Mutating an antibody Fv against a streptococcal LiaF-like domain

The starting design is an antibody Fv that the modelling cannot seat on its target in any reliable way. That target is the cell wall-active antibiotics response LiaF-like C-terminal domain-containing protein of Streptococcus oralis. All structures and binding outcomes here are computed, and none comes from an assay.

Target: MEVAFGDAKIYYDNAEMLGDFATLNIEVAFGNATVYVPQHWRVDLKVETSFGAAKADAPVAPTSKTLIIRGEVAFGKLGVVYVK

Starting Fv: VH: DVQLQESGPSLVKPSQTLSLTCSVTGDSVSIRQWSWIRKFPGNRLEYMGFVFYSGSTLYNPSLKSRISITRDTSKNQYYLDLNSVTTEDTATYYCANDDLDYWGQGTLVTVSA VL: DIVLTQSPATLSVTPGNSVSLSCRASQSVDDFLHWYQQKSHESPRLLIKYASELASGIPSRFSGSGSGTDFTLSINSVETEDFGMYFCQQAYNMQITFGGGTKLEIK

Predicted structure:
Amino acid sequence: MEVAFGDAKIYYDNAEMLGDFATLNIEVAFGNATVYVPQHWRVDLKVETSFGAAKADAPVAPTSKTLIIRGEVAFGKLGVVYVK
Amino acid sequence: DVQLQESGPSLVKPSQTLSLTCSVTGDSVSIRQWSWIRKFPGNRLEYMGFVFYSGSTLYNPSLKSRISITRDTSKNQYYLDLNSVTTEDTATYYCANDDLDYWGQGTLVTVSA
Amino acid sequence: DIVLTQSPATLSVTPGNSVSLSCRASQSVDDFLHWYQQKSHESPRLLIKYASELASGIPSRFSGSGSGTDFTLSINSVETEDFGMYFCQQAYNMQITFGGGTKLEIK
Repeated sequence: MEVAFGDAKIYYDNAEMLGDFATLNIEVAFGNATVYVPQHWRVDLKVETSFGAAKADAPVAPTSKTLIIRGEVAFGKLGVVYVK
Repeated sequence: DVQLQESGPSLVKPSQTLSLTCSVTGDSVSIRQWSWIRKFPGNRLEYMGFVFYSGSTLYNPSLKSRISITRDTSKNQYYLDLNSVTTEDTATYYCANDDLDYWGQGTLVTVSA
Repeated sequence: DIVLTQSPATLSVTPGNSVSLSCRASQSVDDFLHWYQQKSHESPRLLIKYASELASGIPSRFSGSGSGTDFTLSINSVETEDFGMYFCQQAYNMQITFGGGTKLEIK
């Protein structure tokens, strides 16, 4: 999924990951983008953030399920929040 | 250090396409985000758009699809095309890197009959 | 459209004194407000990111504050190299609006 403008929320809170890894490709041009993930996932944040900012909460617990987030953050901000 | 240099015509006639080149040294066009900005007479700045390292582009809506930003990674250059120019497009045009902390020196383009 | 209004248009100061430059947005831009300096015959230079984060290589006499609609760039003990134009820029939306600038000149 790509986020080009404005505020965006991406929800994986009820998702199931069939393999050990999944990749989200994202481009955040402006505004705030937030990705909500289950507590049993690990997020590997691999975005380019020269001007923009990207942060993830600390993982809640070790797991074999990893979401790799790749892409770019231009003028916006990207956040990752673990949810119950 | 990254260096950027704009090149292209200094005079363009109304209704033509303004085409500029930014030559980049000290960094790779294929791994960064690159911007075009212009400064009108009277010190007004306008951000025109940029290209993501993926090749995706994003443009200021005020340019109404007249703008195209492309790149040639083999030449380490990226380009601005602005279609259907008018005298209101007279400005100094700058290319800049993803942090907007390295800018070219700027090139004045005059749109005049 | 988001309009940025900078004041004053011109600010005269004796080197060694401190100044504050104002930027007001017509609607909230959260902290997506950036400051640039442009001296005569030079390209713009980024000073402050996200209202208050000092850009790399910028002297600590520069600082920024504010959020939402009201923002301030402060220069403590102005030096002779600080004279020039100062622009604010919002990057909250695609317009990426710049303010009209404040000219900082020697008194």

Binder residues carry HC or LC, for heavy or light chain, and are numbered sequentially along each chain. Residues without a prefix are the target's. Each round mutates the incumbent, the best design so far.

Round 1 tries HC L58S in CDR-H2, where the leucine has no assignable contacts. The mutation is predicted to reduce affinity. With the pose still uncertain, I can offer no structural reason.

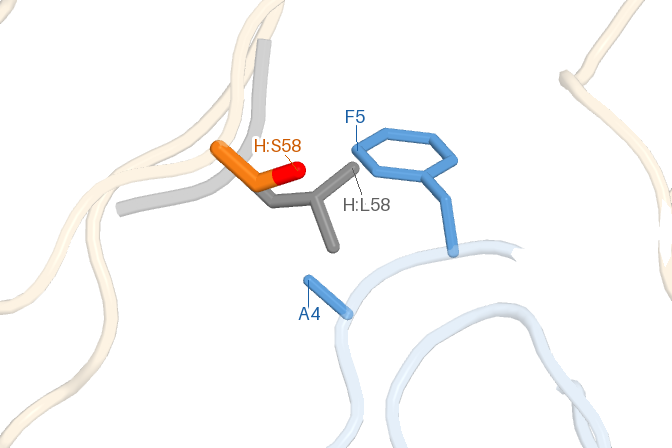
HC L58S near target Ala4 and Phe5, with the old binder overlaid on the new pose; the old side chain is gray, the new orange and the target blue. Here and below, any dashes link polar atoms that lie close in one sampled model; the description keeps to bonds found in a majority of the models.

Round 2 combines HC F52Y+Y53I+D99L with LC N93S, spanning CDR-H2, CDR-H3 and CDR-L3. The computed verdict is detrimental. No settled pose emerges, and no single mutation can be blamed.

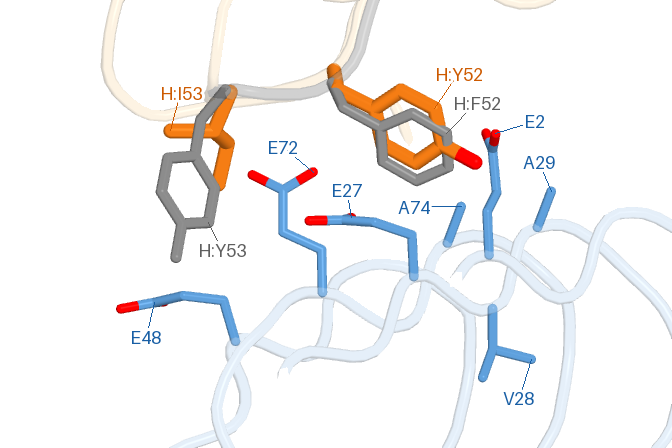
HC F52Y+Y53I with target residues including Glu27, Glu48 and Glu72.

Round 3 pairs HC S56N with LC F32Y+H34R+Y50E, bringing charges into CDR-L1 and CDR-L2. Once these are made, the predicted interaction is undermined, again without trustworthy contacts to explain it.

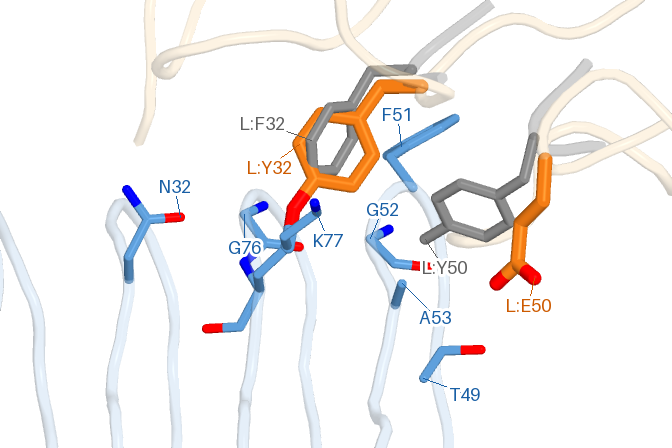
LC F32Y+Y50E near target Asn32, Phe51 and Lys77, with the old binder overlaid.

Round 4, LC Q95G, removes a CDR-L3 side chain with no known partner. The modelled interaction keeps roughly the incumbent's strength, and the pose stays unresolved.

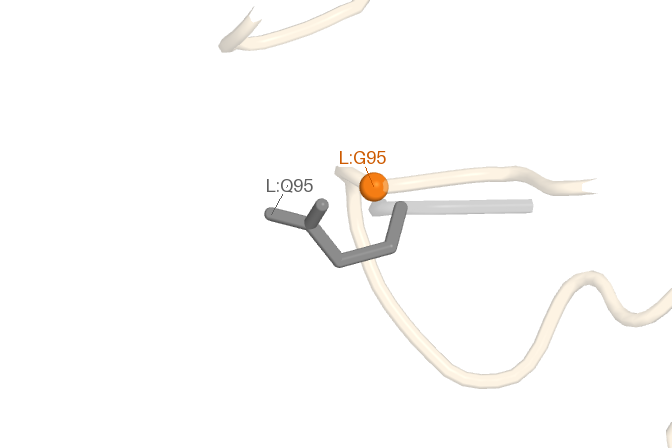
LC Q95G, with no target residue close enough to draw.

Round 5, LC F32Q, trades an aromatic ring for a polar amide. The predicted binding verdict is unfavorable. The ring may be useful, but without a dependable pose I cannot say how.

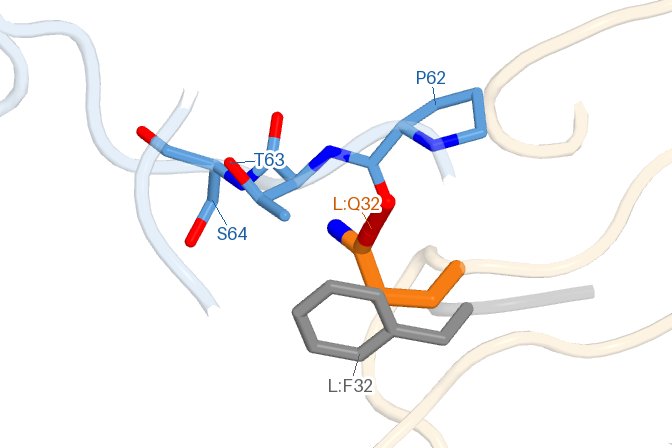
LC F32Q near target Pro62, Thr63 and Ser64, with the old binder overlaid.

Round 6 introduces arginines and aromatics through HC L58R+L100F and LC D31R+F32Y. The set is predicted to lower affinity, and the placement remains too uncertain to interpret.

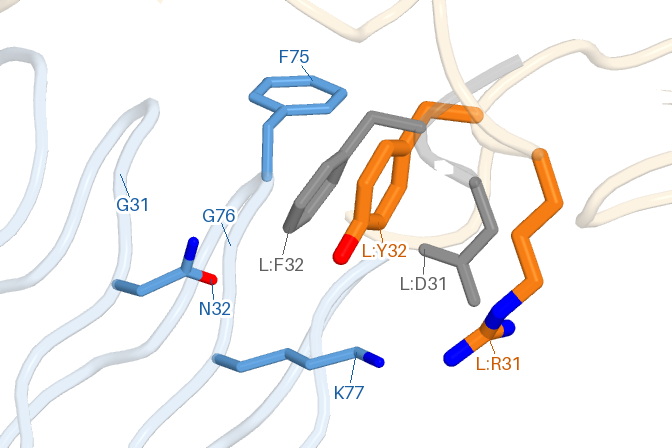
LC D31R+F32Y near target Asn32, Phe75 and Lys77.

Round 7 joins HC Y53I to LC A91S, again at positions without established contacts. The computed verdict is beneficial, and this becomes the incumbent, now with a defined pose. HC Ile53 lies against Glu48 and Glu72, its backbone hydrogen bonding to Glu72. LC Ser91 rests on Phe75 and hydrogen bonds to its backbone. Either could help anchor the Fv, but neither is tested alone, and HC Y53I also belonged to the losing set in round 2.

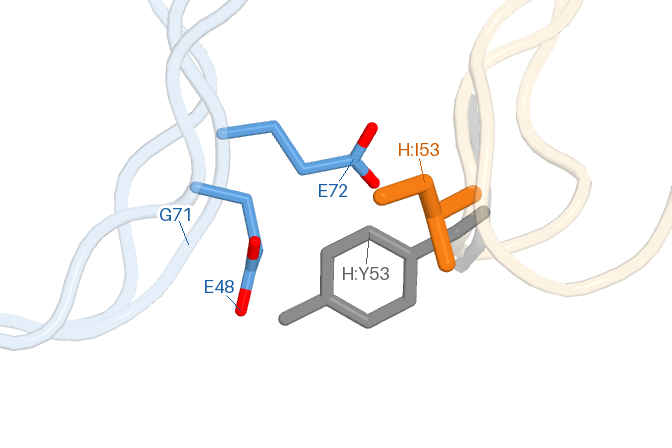
HC Y53I with target Glu48, Gly71 and Glu72.

Round 8 makes HC I31V+Q33M+D99S with LC F32Y. HC Ile31 has no lasting contact, whereas HC Gln33 touches Ala74 and hydrogen bonds to Ser50, Glu72 and the Val73 backbone. HC Asp99 bonds to the Phe51 backbone, and LC Phe32 covers Gly31, Asn32, Gly76 and Lys77. With these mutations, the predicted interaction is weakened. The pose shifts: HC Met33 lies on Glu27, Ala29 and Glu72, HC Ser99 meets Phe75, and LC Tyr32 keeps only a hydrogen bond to Asn32. HC Tyr47 and HC Phe50 both leave Phe75. A new salt bridge from HC Arg32 to Glu72 apparently cannot repay the lost polar network and aromatic packing.

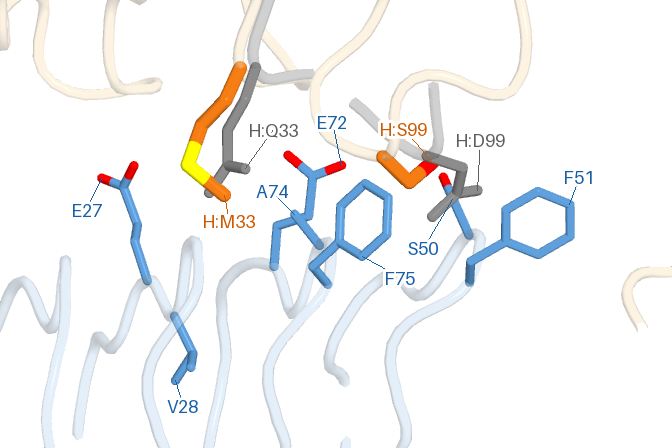
HC Q33M+D99S near target Glu27, Ser50, Glu72 and Phe75, with the old binder overlaid.

Round 9, HC L58V, shortens a side chain resting on Phe5 and Phe30. The modelled interaction gains strength, and the valine is kept. It only grazes Phe5, Ala29 and Phe30, but HC Phe50 now reaches Ala29 and HC Ser56 hydrogen bonds to Glu27. A compact hydrophobe may let CDR-H2 settle closer while preserving the nonpolar surface that serine lacked in round 1.

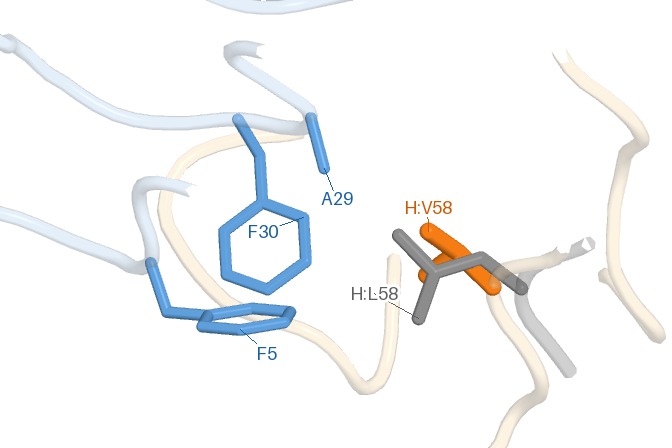
HC L58V with target Phe5, Ala29 and Phe30.

Round 10, HC I31S, alters a CDR-H1 residue with no persistent hold on the target. The predicted verdict is neutral, so the isoleucine stays. Serine finds no partner either, and the contacts gained nearby, including HC Asp99 against Ser50, make no evident difference.

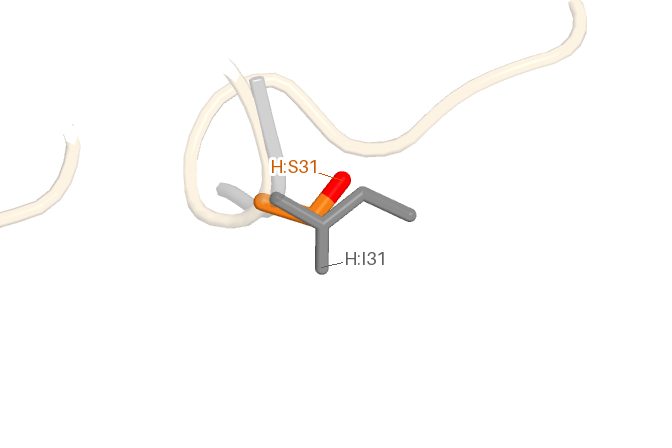
HC I31S, with no target residue near enough to show.

Round 11, HC D98N, removes the charge from a CDR-H3 residue lying against Ser50. The mutation is predicted to enhance affinity and is carried forward. HC Asn98 touches Phe75 and hydrogen bonds through its backbone to Ser50. HC Gln33 and HC Asp99 also close on Ser50, although HC Asp99 gives up its bond to Phe51. A neutral amide is probably cheaper to bury beside a phenyl ring than a carboxylate.

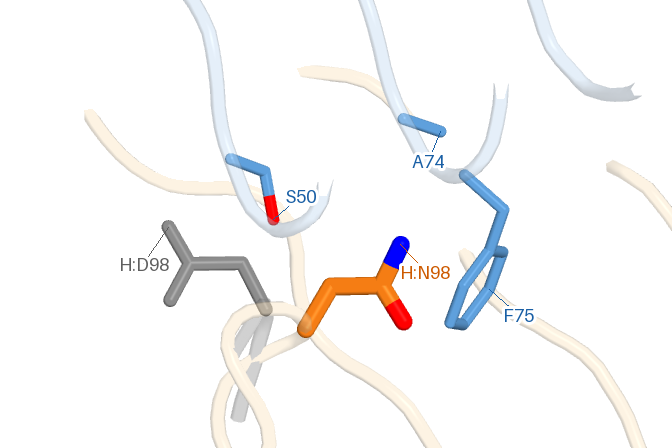
HC D98N with target Ser50, Ala74 and Phe75.

Round 12 combines HC I53T, at the contact with Glu48 and Glu72, and LC M94G, where methionine leans on Phe5 and Phe30. The computed verdict is detrimental. HC Thr53 adds a hydrogen bond to Glu72 but loses Glu48, while LC Gly94 merely brushes Gly6 and Phe30. HC Gln33 also loses contacts with Ser50, Val73 and Ala74. The lost packing seems to outweigh the added bonding, though the two mutations cannot be separated.

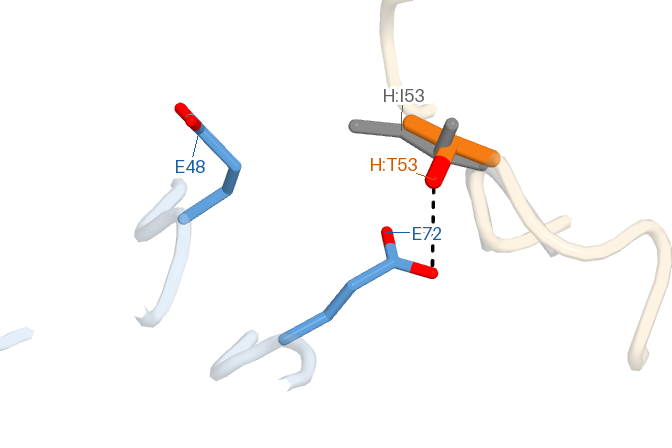
HC I53T with target Glu48 and Glu72.

Round 13, LC Y50V, replaces a tyrosine that contacts Phe51, Gly52 and Lys77 and hydrogen bonds to the Phe75 backbone. The predicted interaction is about preserved, and the incumbent stands. Yet the valine scarcely reaches Lys77, and LC Tyr92 lets go of Asp7. The contacts do not explain this tolerance.

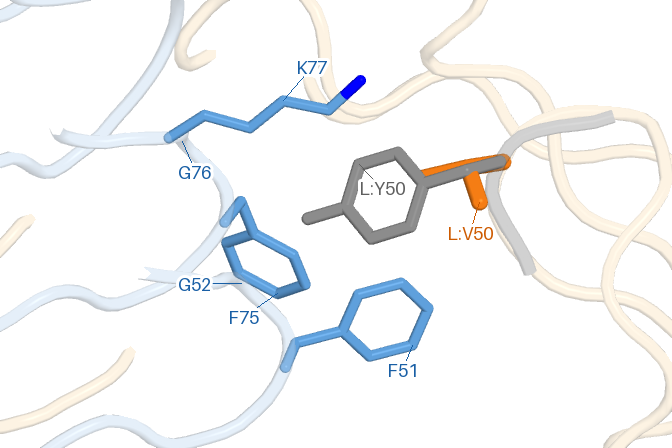
LC Y50V with target Phe51, Gly52, Phe75, Gly76 and Lys77.

Round 14 makes HC S54K+N98D with LC D31L+Y92L. In the incumbent, HC Ser54 hydrogen bonds to Glu27, HC Asn98 engages Ser50 and Phe75, LC Asp31 forms a salt bridge with Lys77, and LC Tyr92 bonds to Asp7. The modelled interaction loses a great deal of strength. HC Lys54 gains a salt bridge to Glu27, but HC Asp98 drops Phe75, LC Leu31 has no steady partner, and LC Leu92 loses Asp7. Undoing round 11 while removing the light chain's polar anchors probably accounts for much of the cost.

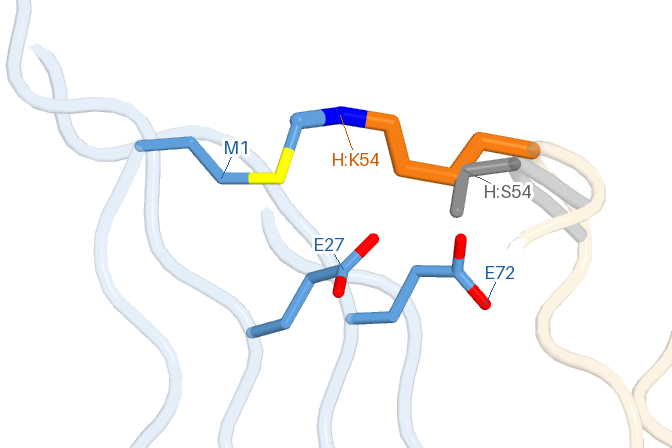
HC S54K with target Met1, Glu27 and Glu72.

Round 15, HC N98Y, puts a ring in place of the asparagine between Ser50 and Phe75. The predicted verdict is strongly unfavorable. Tyrosine contacts Phe51 and Ala74 instead, while HC Gln33 and HC Asp99 lose hydrogen bonds to Val73 and Ser50, respectively. I read this as a tight site where bulk displaces the neighbors.

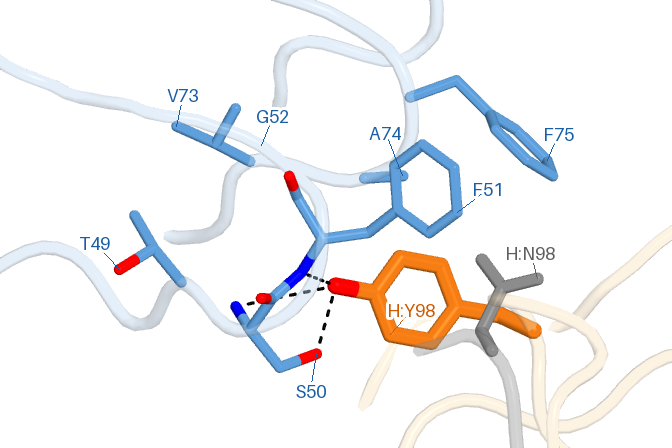
HC N98Y with target residues including Ser50, Phe51, Ala74 and Phe75.

Round 16 brings together HC S56N+L100R and LC S91T+Q95G. HC Ser56 bonds to Glu27, HC Leu100 touches Phe51 and Phe75, LC Ser91 sits on Phe75, and LC Gln95 has no stable contact. The set is predicted to enhance affinity and is adopted. HC Asn56 keeps the Glu27 bond and adds packing, while HC Arg100 and LC Thr91 retain their aromatic partners. HC Phe50 gains Ala29 and Phe30, although HC Asn98 loses its backbone bond to Ser50 and LC Ile96 leaves Phe75. Snugger CDR-H2 packing may be responsible, but no mutation earns individual credit.

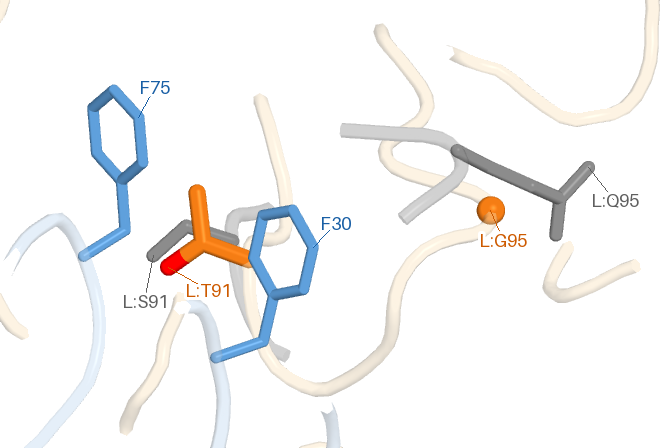
LC S91T+Q95G with target Phe30 and Phe75.

That design is the overall best, carrying HC Y53I+S56N+L58V+D98N+L100R and LC A91T+Q95G. Its interface is confidently modelled, and its predicted binding is far better than the start's.

Final Fv: VH: DVQLQESGPSLVKPSQTLSLTCSVTGDSVSIRQWSWIRKFPGNRLEYMGFVFISGNTVYNPSLKSRISITRDTSKNQYYLDLNSVTTEDTATYYCANNDRDYWGQGTLVTVSA VL: DIVLTQSPATLSVTPGNSVSLSCRASQSVDDFLHWYQQKSHESPRLLIKYASELASGIPSRFSGSGSGTDFTLSINSVETEDFGMYFCQQTYNMGITFGGGTKLEIK

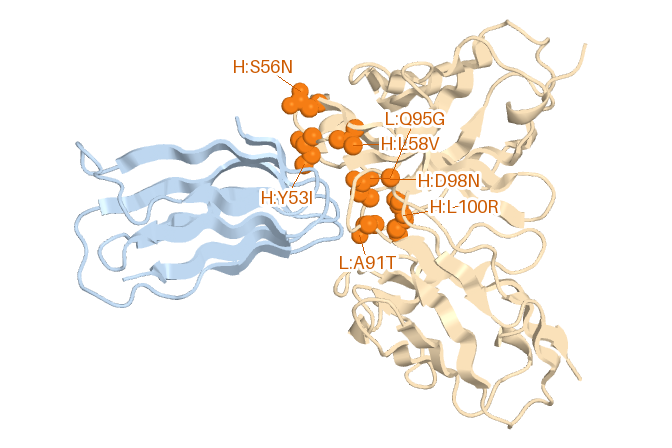
The final complex, with the target pale blue, the binder pale orange and side chains that differ from the start as orange spheres.

The predictions favor a binder that covers the target's loop phenylalanines with nonpolar surface. HC Tyr47, HC Phe50, HC Arg100 and LC Thr91 gather around Phe75. HC Val58, LC Met94 and LC Ile96 meet the Phe5 and Phe30 patch, while Phe51 lies against HC Arg100 and LC His34, LC Leu46 and LC Lys49. A compact hydrophobe is preferred at HC 58, and a modest neutral amide at HC 98.

The charged residues on the target's strands appear to want well-placed polar partners: HC Gln33 and the CDR-H2 backbone for Glu72, HC Ser54 and HC Asn56 for Glu27, and LC Asp31 for Lys77. The modelling argues against aspartate or tyrosine at HC 98 and against replacing LC Phe32. Less certainly, since these mutations came in groups, it discourages giving up HC Gln33, HC Ile53, LC Asp31, LC Tyr92 or LC Met94. HC 31, LC 50 and LC 95 look more forgiving, and an extra salt bridge is not expected to rescue a design that sacrifices the surrounding fit.